The target is N-acetylmuramoyl-L-alanine amidase from Sodalis, possibly just one domain of it.

Target sequence: MSRAIHHIIIHCAATPNGRRLGRDGENAAQVIDRWHRARGFHRDAPANNNGLTSICYHWVIDADGQLLTGRGVEEVGAHVVGYNADSLGLCLVGTDQFTAAQWAVLRTQILTLHVRWPEATLHGHN

Starting binder sequence: MDEIILGLLEFLLNVFRKNPSQEPLVEIVKEDVRVISEETFNKFLKLIDELPPSPAKEELKKEVIEARASQ

All structures and outcomes here are computed, not measured, and real binding may differ.

## Step 1: Positions 11, 15 and 28

Should we prioritize a binder with tyrosine in place of Phe11, leucine in place of Val15 and arginine in place of Ile28?

Prediction: No particular reason; binding matches the baseline, our best design so far, which stays. In the binder's first helix, Tyr11 hydrogen-bonds to target Asn126 but loses hydrophobic contact with target Leu92, Trp103 and Leu106. Leu15 trades target Trp103 for Asp96, while Arg28, in the second helix, hydrogen-bonds to the target's Phe98 backbone. Gains and losses may cancel.

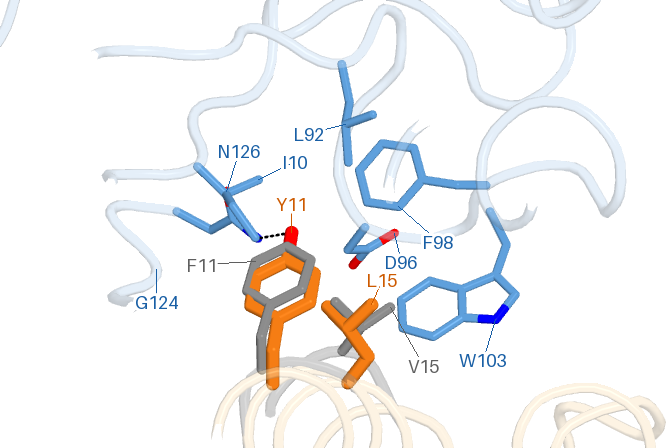
Tyrosine in place of Phe11 and leucine in place of Val15 near target Phe98, Trp103 and Asn126, with old side chains gray, new ones orange and target residues blue. The close-ups each come from a single predicted structure, whose polar contacts are dashed; the description keeps to bonds found in a majority of the models.

## Step 2: Positions 22, 24 and 33

Do lysine in place of Gln22, leucine in place of Pro24 and lysine in place of Val33 raise affinity?

Prediction: No, affinity drops sharply, and the binder cannot be placed reliably. In the baseline's loop, Gln22 hydrogen-bonds to the target's Asp96 backbone and Pro24 touches target Ala100; Val33 has no lasting contact. Disturbing the loop may be costly, but no swap is isolated.

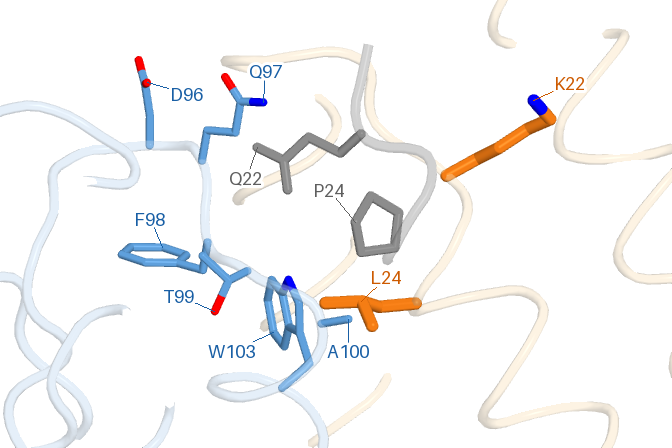
Lysine in place of Gln22 and leucine in place of Pro24, overlaid on the earlier pose near target Asp96 and Ala100.

## Step 3: Position 15

We need a binder at least as good as the baseline. Does tryptophan in place of Val15 clear that bar?

Prediction: No, it falls far short. Trp15 keeps valine's contacts with target Phe98 and Trp103 and adds a hydrogen bond to the target's Asp96 backbone. However, binder Phe11 loses target Leu92 and Leu106, suggesting that the bulky ring unseats its neighbour.

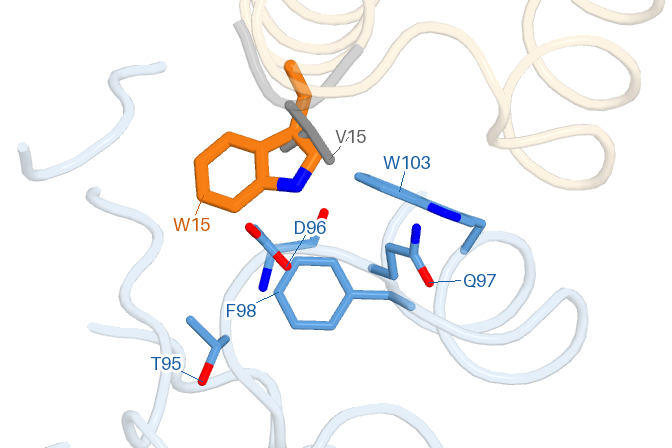
Tryptophan in place of Val15, with target Asp96, Phe98 and Trp103.

## Step 4: Position 18

With leucine in place of Lys18, would the complex be more or less stable?

Prediction: About equally stable, so Lys18 stays. This first-helix lysine only grazes target Asp96 and Asn126. Leucine rests against that aspartate, but a charged partner probably offers a hydrophobic side chain little.

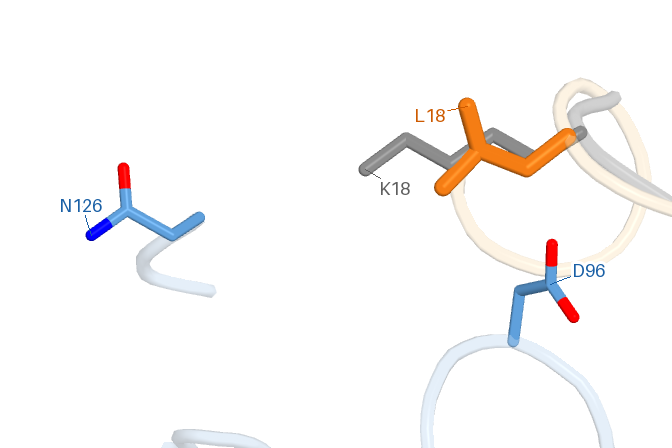
Leucine in place of Lys18, with target Asp96 and Asn126.

## Step 5: Position 32

Is threonine in place of Asp32 worth prioritizing?

Prediction: Not especially; binding is unchanged, and Asp32 stays. The second helix's salt bridge from this position to target Arg107 becomes a hydrogen bond, while binder Met1 and Ile5 pick up target Leu111. A neutral polar partner apparently suffices here.

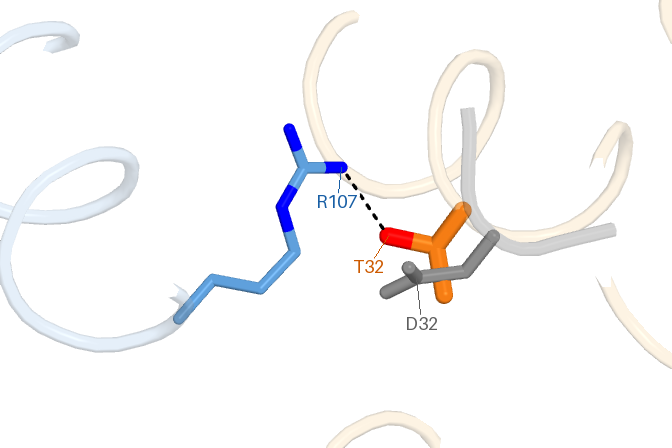
Threonine in place of Asp32, with target Arg107.

## Step 6: Position 11

Is tryptophan in place of Phe11 a gain-of-affinity swap?

Prediction: No, it reduces affinity. Trp11 keeps target Ile10, Leu92 and Leu106 and reaches Phe98, but loses Trp103 and Gly124. Binder Glu31 also loses its salt bridge to target Arg107. This hydrophobic site seems to suit a single ring better.

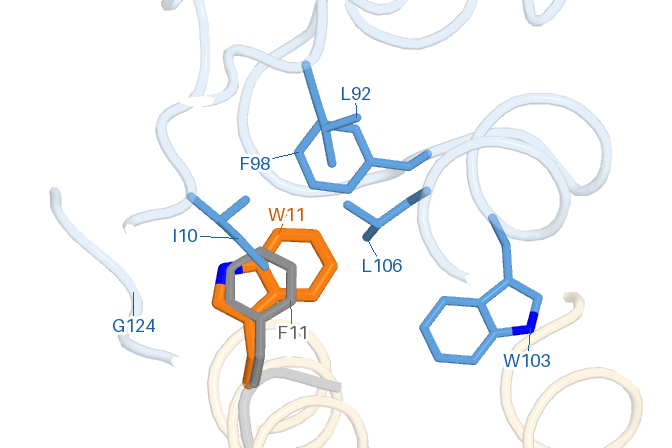
Tryptophan in place of Phe11, with target Ile10, Leu92, Phe98 and Leu106.

## Step 7: Positions 21 and 34

Does a variant with histidine in place of Ser21 and glutamate in place of Arg34 measure up to the baseline?

Prediction: Yes, and surpasses it, becoming the new baseline. Ser21 only brushes target Gln97, whereas His21 hydrogen-bonds to it through the binder's loop backbone. Binder Lys18 also gains a hydrogen bond to the target's Asn126 backbone. Position 34, in the second helix, has no stable contact either way. The loop may sit better, though neither swap can claim sole credit.

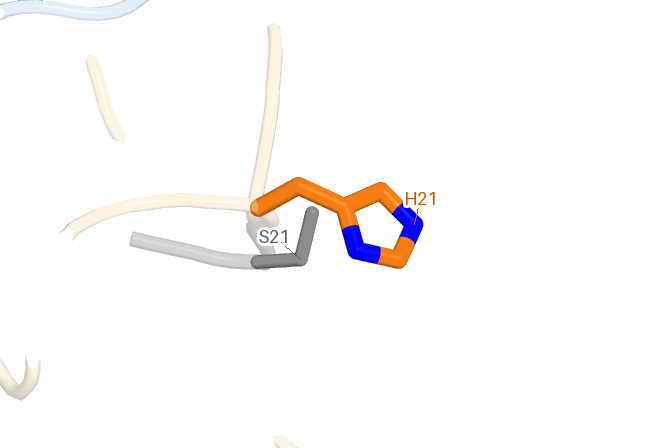
Histidine in place of Ser21, with no target residue near enough to draw.

## Step 8: Positions 1 and 15

Would tyrosine in place of Met1 and methionine in place of Val15 make the complex more or less stable?

Prediction: Much less stable. At the binder's tip, Tyr1 touches target Leu111 and exchanges packing against target His114 for a backbone hydrogen bond. Met15 loses target Trp103, and binder Phe11 loses target Leu106. Leu15 lost the same tryptophan contact without a net penalty, so that alone is an unlikely explanation.

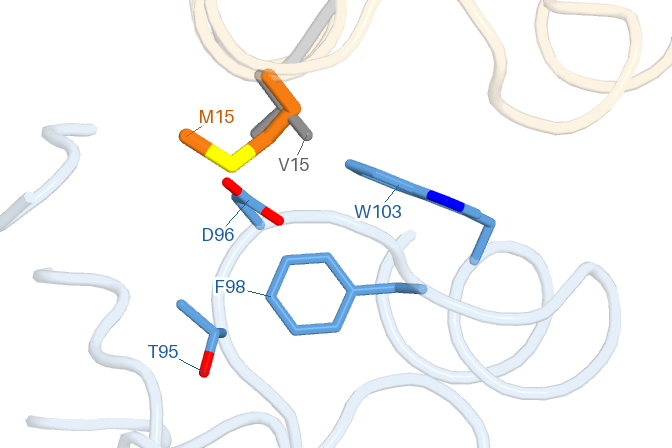
Methionine in place of Val15, with target Asp96, Phe98 and Trp103.

## Step 9: Positions 5, 23 and 31

Should we prioritize aspartate in place of Ile5, methionine in place of Glu23 and arginine in place of Glu31?

Prediction: No; binding falls steeply, and no dependable pose emerges. In the baseline, Ile5 skims target Leu111, Glu23 lies against target Thr99 and Ala100, and Glu31 forms a salt bridge with target Arg107. The variant adds charge beside a leucine and reverses the bridging charge, but the blame cannot be apportioned.

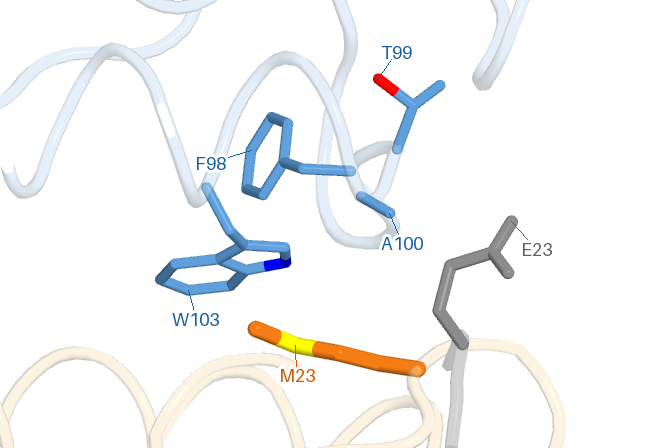
Methionine in place of Glu23, overlaid on the earlier pose near target Thr99 and Ala100.

## Step 10: Positions 7 and 32

Do alanine in place of Gly7 and glutamate in place of Asp32 improve affinity?

Prediction: No, they lower it. In the first helix, Ala7 meets target Leu122 more fully than glycine does, and Glu32 keeps the salt bridge to target Arg107. Yet binder Met1 leaves target His114, and the hydrogen bonds from binder Lys18 and His21 disappear. The added bulk may shift the binder.

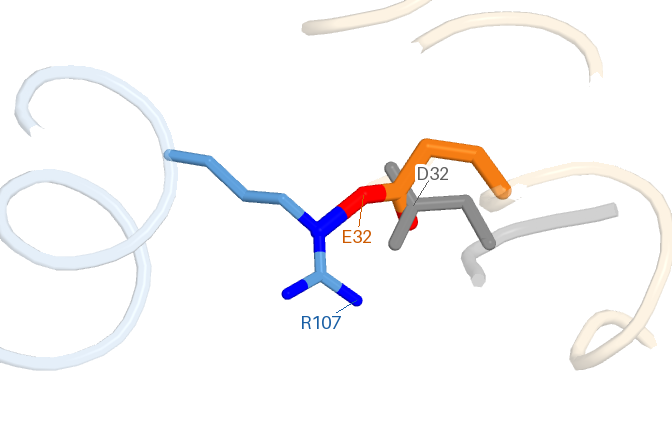
Glutamate in place of Asp32, with target Arg107.

## Step 11: Positions 8, 31 and 32

With aspartate in place of Leu8, glutamine in place of Glu31 and asparagine in place of Asp32, does the binder still meet the baseline?

Prediction: No, it misses by far, and its placement is uncertain. Leu8, in the first helix, normally nestles against target Leu106, Arg107 and Leu122. Putting a charge on that largely hydrophobic surface while removing both acidic partners of target Arg107 plausibly does the damage.

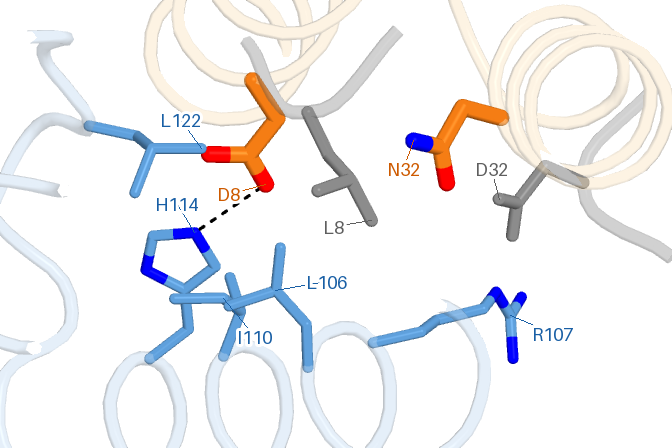
Aspartate in place of Leu8 and asparagine in place of Asp32, with target Leu106, Arg107 and Leu122.

## Step 12: Positions 11, 23 and 31

How stable is the complex with tyrosine in place of Phe11, aspartate in place of Glu23 and arginine in place of Glu31?

Prediction: About as stable as the baseline, which stays. Tyr11 keeps phenylalanine's contacts except target Leu106. Asp23 lets go of target Thr99 and Ala100, while binder Pro24 picks up that alanine. Arg31 sits against target Arg107 despite their like charges, so this reversal alone probably does not explain step 9.

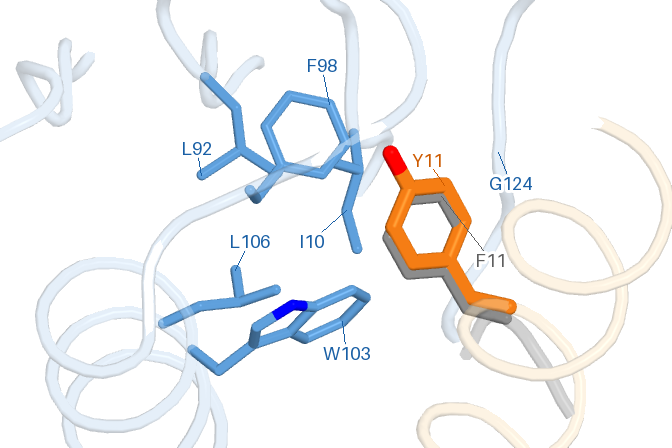
Tyrosine in place of Phe11, with target Ile10, Leu92, Trp103 and Gly124.

## Step 13: Positions 12, 24 and 35

Do methionine in place of Leu12, leucine in place of Pro24 and isoleucine in place of Val35 deserve priority?

Prediction: Yes; binding rises, and all three enter the baseline. Pro24 makes no lasting contact in the outgoing design, but Leu24 reaches target Thr99, Ala100 and Trp103, and binder Leu25 joins it on that tryptophan. Met12 keeps the first helix's contact with the same ring, and position 35 stays off the interface. Fuller hydrophobic cover of target Trp103 may explain the gain. Leu24 also appeared in step 2, which casts suspicion on the lysines there.

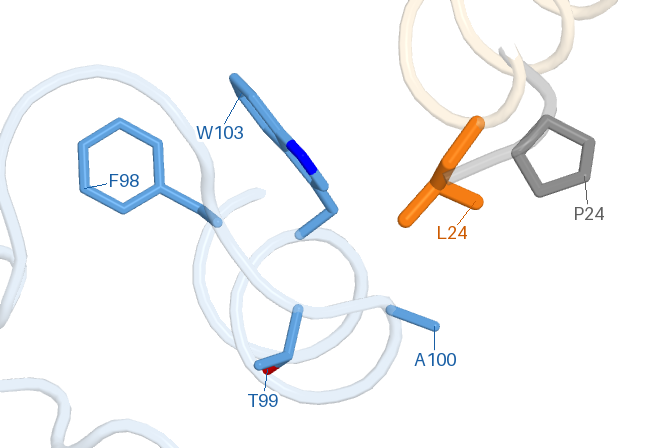
Leucine in place of Pro24, with target Thr99, Ala100 and Trp103.

## Step 14: Position 25

Does isoleucine in place of Leu25 gain affinity?

Prediction: No, affinity declines. Both loop side chains touch target Trp103, so the contacts do not explain it. Branching nearer the backbone may suit this loop less well.

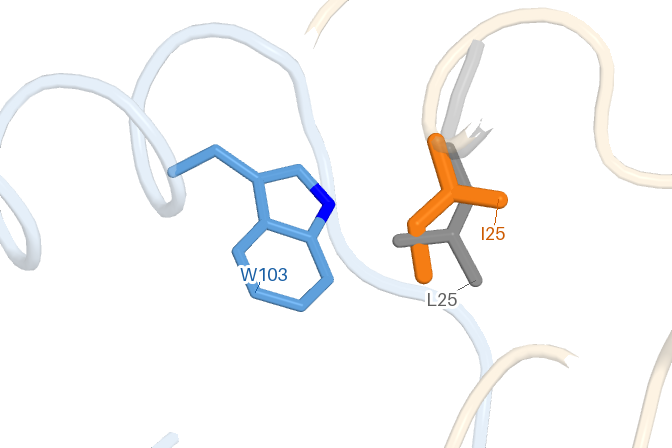
Isoleucine in place of Leu25, with target Trp103.

## Step 15: Positions 8, 11 and 32

Do valine in place of Leu8, tyrosine in place of Phe11 and glycine in place of Asp32 clear the baseline's bar?

Prediction: No, they fall well below it, leaving no trustworthy pose. Valine has less reach toward target Leu106 and Leu122, and glycine cannot form a salt bridge with target Arg107. Both also favor helices less. Since Tyr11 was tolerated earlier, these two are the likelier causes.

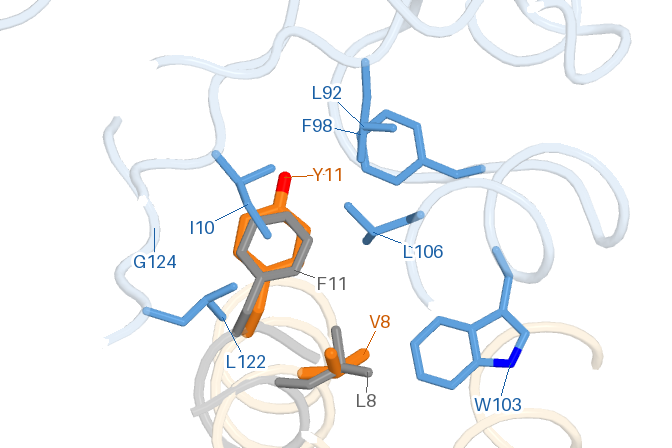
Valine in place of Leu8 and tyrosine in place of Phe11, with target Trp103, Leu106 and Leu122.

## Step 16: Position 33

Would leucine in place of Val33 leave the complex more or less stable?

Prediction: More stable, and this becomes the baseline. Neither side chain holds a target contact, so the effect looks indirect; leucine's stronger helix preference may steady the second helix. Binder Met1 regains target His114, binder Ile4 reaches target Leu122, and binder Asn19 hydrogen-bonds to the target's Asp96 backbone, although binder Leu24 leaves target Ala100.

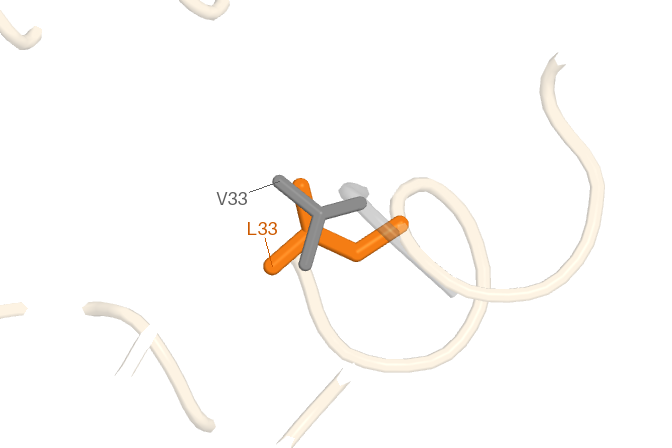
Leucine in place of Val33, with the old binder overlaid on the new pose and no target residue near enough to draw.

## Step 17: Position 31

Should aspartate in place of Glu31 move up our queue?

Prediction: There is no real reason; binding is level, and Glu31 stays. The shorter acid scarcely reaches target Arg107. That salt bridge appears dispensable, perhaps because binder Asp32 still pairs with the arginine.

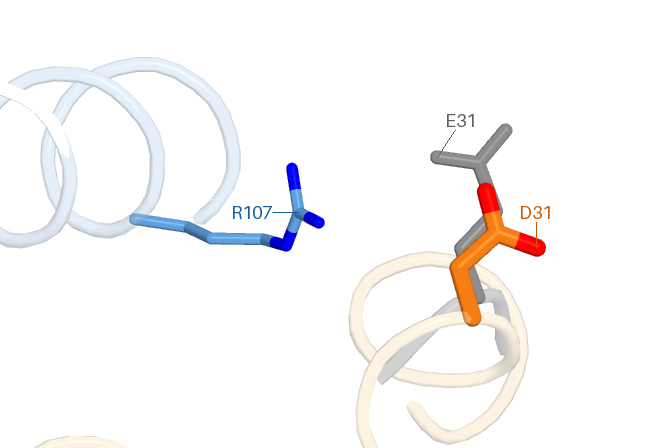
Aspartate in place of Glu31, with target Arg107.

## Step 18: Positions 8 and 32

Is affinity higher with lysine in place of Leu8 and glutamate in place of Asp32?

Prediction: No, it is far lower, and the pose is unresolved. Lysine would bring positive charge between target Leu106 and Leu122, beside Arg107. Glu32 preserved its salt bridge in step 10, so Lys8 is the stronger suspect, though it is not tested alone.

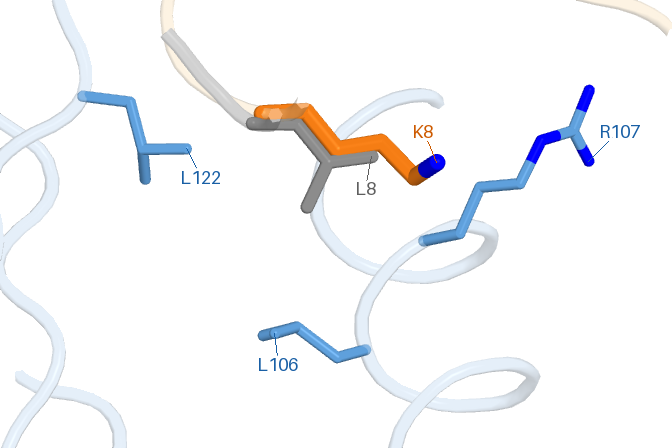
Lysine in place of Leu8, overlaid on the earlier pose near target Leu106, Arg107 and Leu122.

## Step 19: Position 22

Is proline in place of Gln22 at least as good as the baseline?

Prediction: No, it is much weaker. Gln22 now lies against target Gln97 and Trp103 and hydrogen-bonds to the target's Phe98 backbone. Proline keeps none of this, and binder Lys18 and Asn19 lose their hydrogen bonds to the target backbone. Its rigid ring, unable to donate a hydrogen bond, probably disrupts the loop's fit.

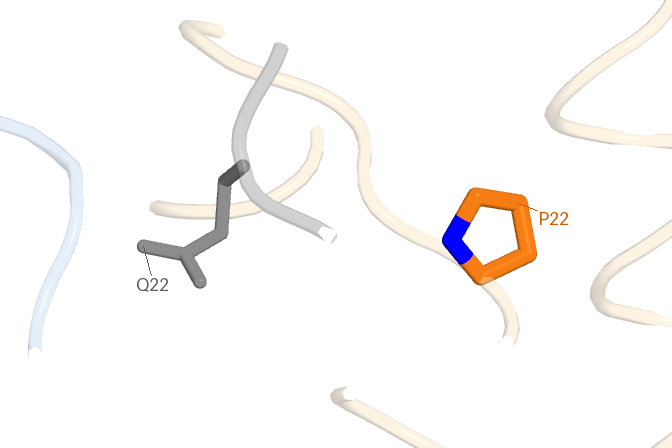
Proline in place of Gln22, with the old binder overlaid on the new pose and no target residue near enough to draw.

## What this target wants

The best design comes from step 16, with a confidently modelled interface and far better predicted binding than the start. It carries Met12, His21, Leu24, Leu33, Glu34 and Ile35.

Final binder sequence: MDEIILGLLEFMLNVFRKNPHQELLVEIVKEDLEIISEETFNKFLKLIDELPPSPAKEELKKEVIEARASQ

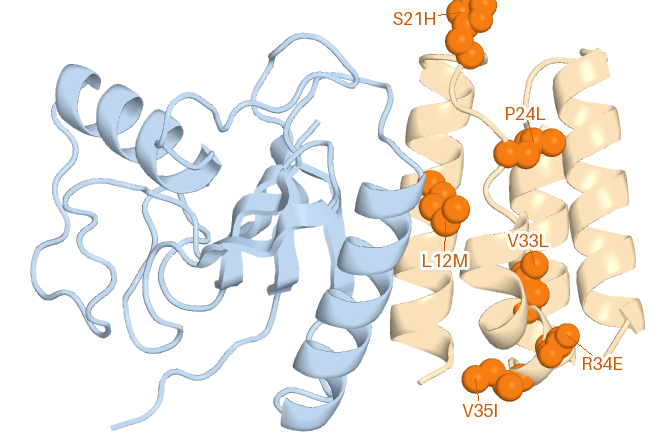
The final complex, with the target pale blue, the binder pale orange and side chains that differ from the start as orange spheres.

The predictions favor a hydrophobic face on the binder's first helix: Ile4 against target Ile110 and His114, Leu8 against target Leu106 and Leu122, Phe11 among target Ile10, Leu92 and Trp103, and compact Val15 beside target Phe98. Binder Met12 and Ile28 help cover target Trp103.

In the binder's loop, they favor hydrogen bonds from Asn19, the His21 backbone and Gln22 to target Asp96 through Phe98, and leucine over isoleucine at 25. Binder Glu31 and Asp32 pair with target Arg107, though either charge alone seems expendable. Away from the interface, leucine is preferred to valine at binder position 33.

They disfavor tryptophan at binder positions 11 and 15 and proline at 22. Charged or smaller residues at position 8 also look risky, although each came with other swaps.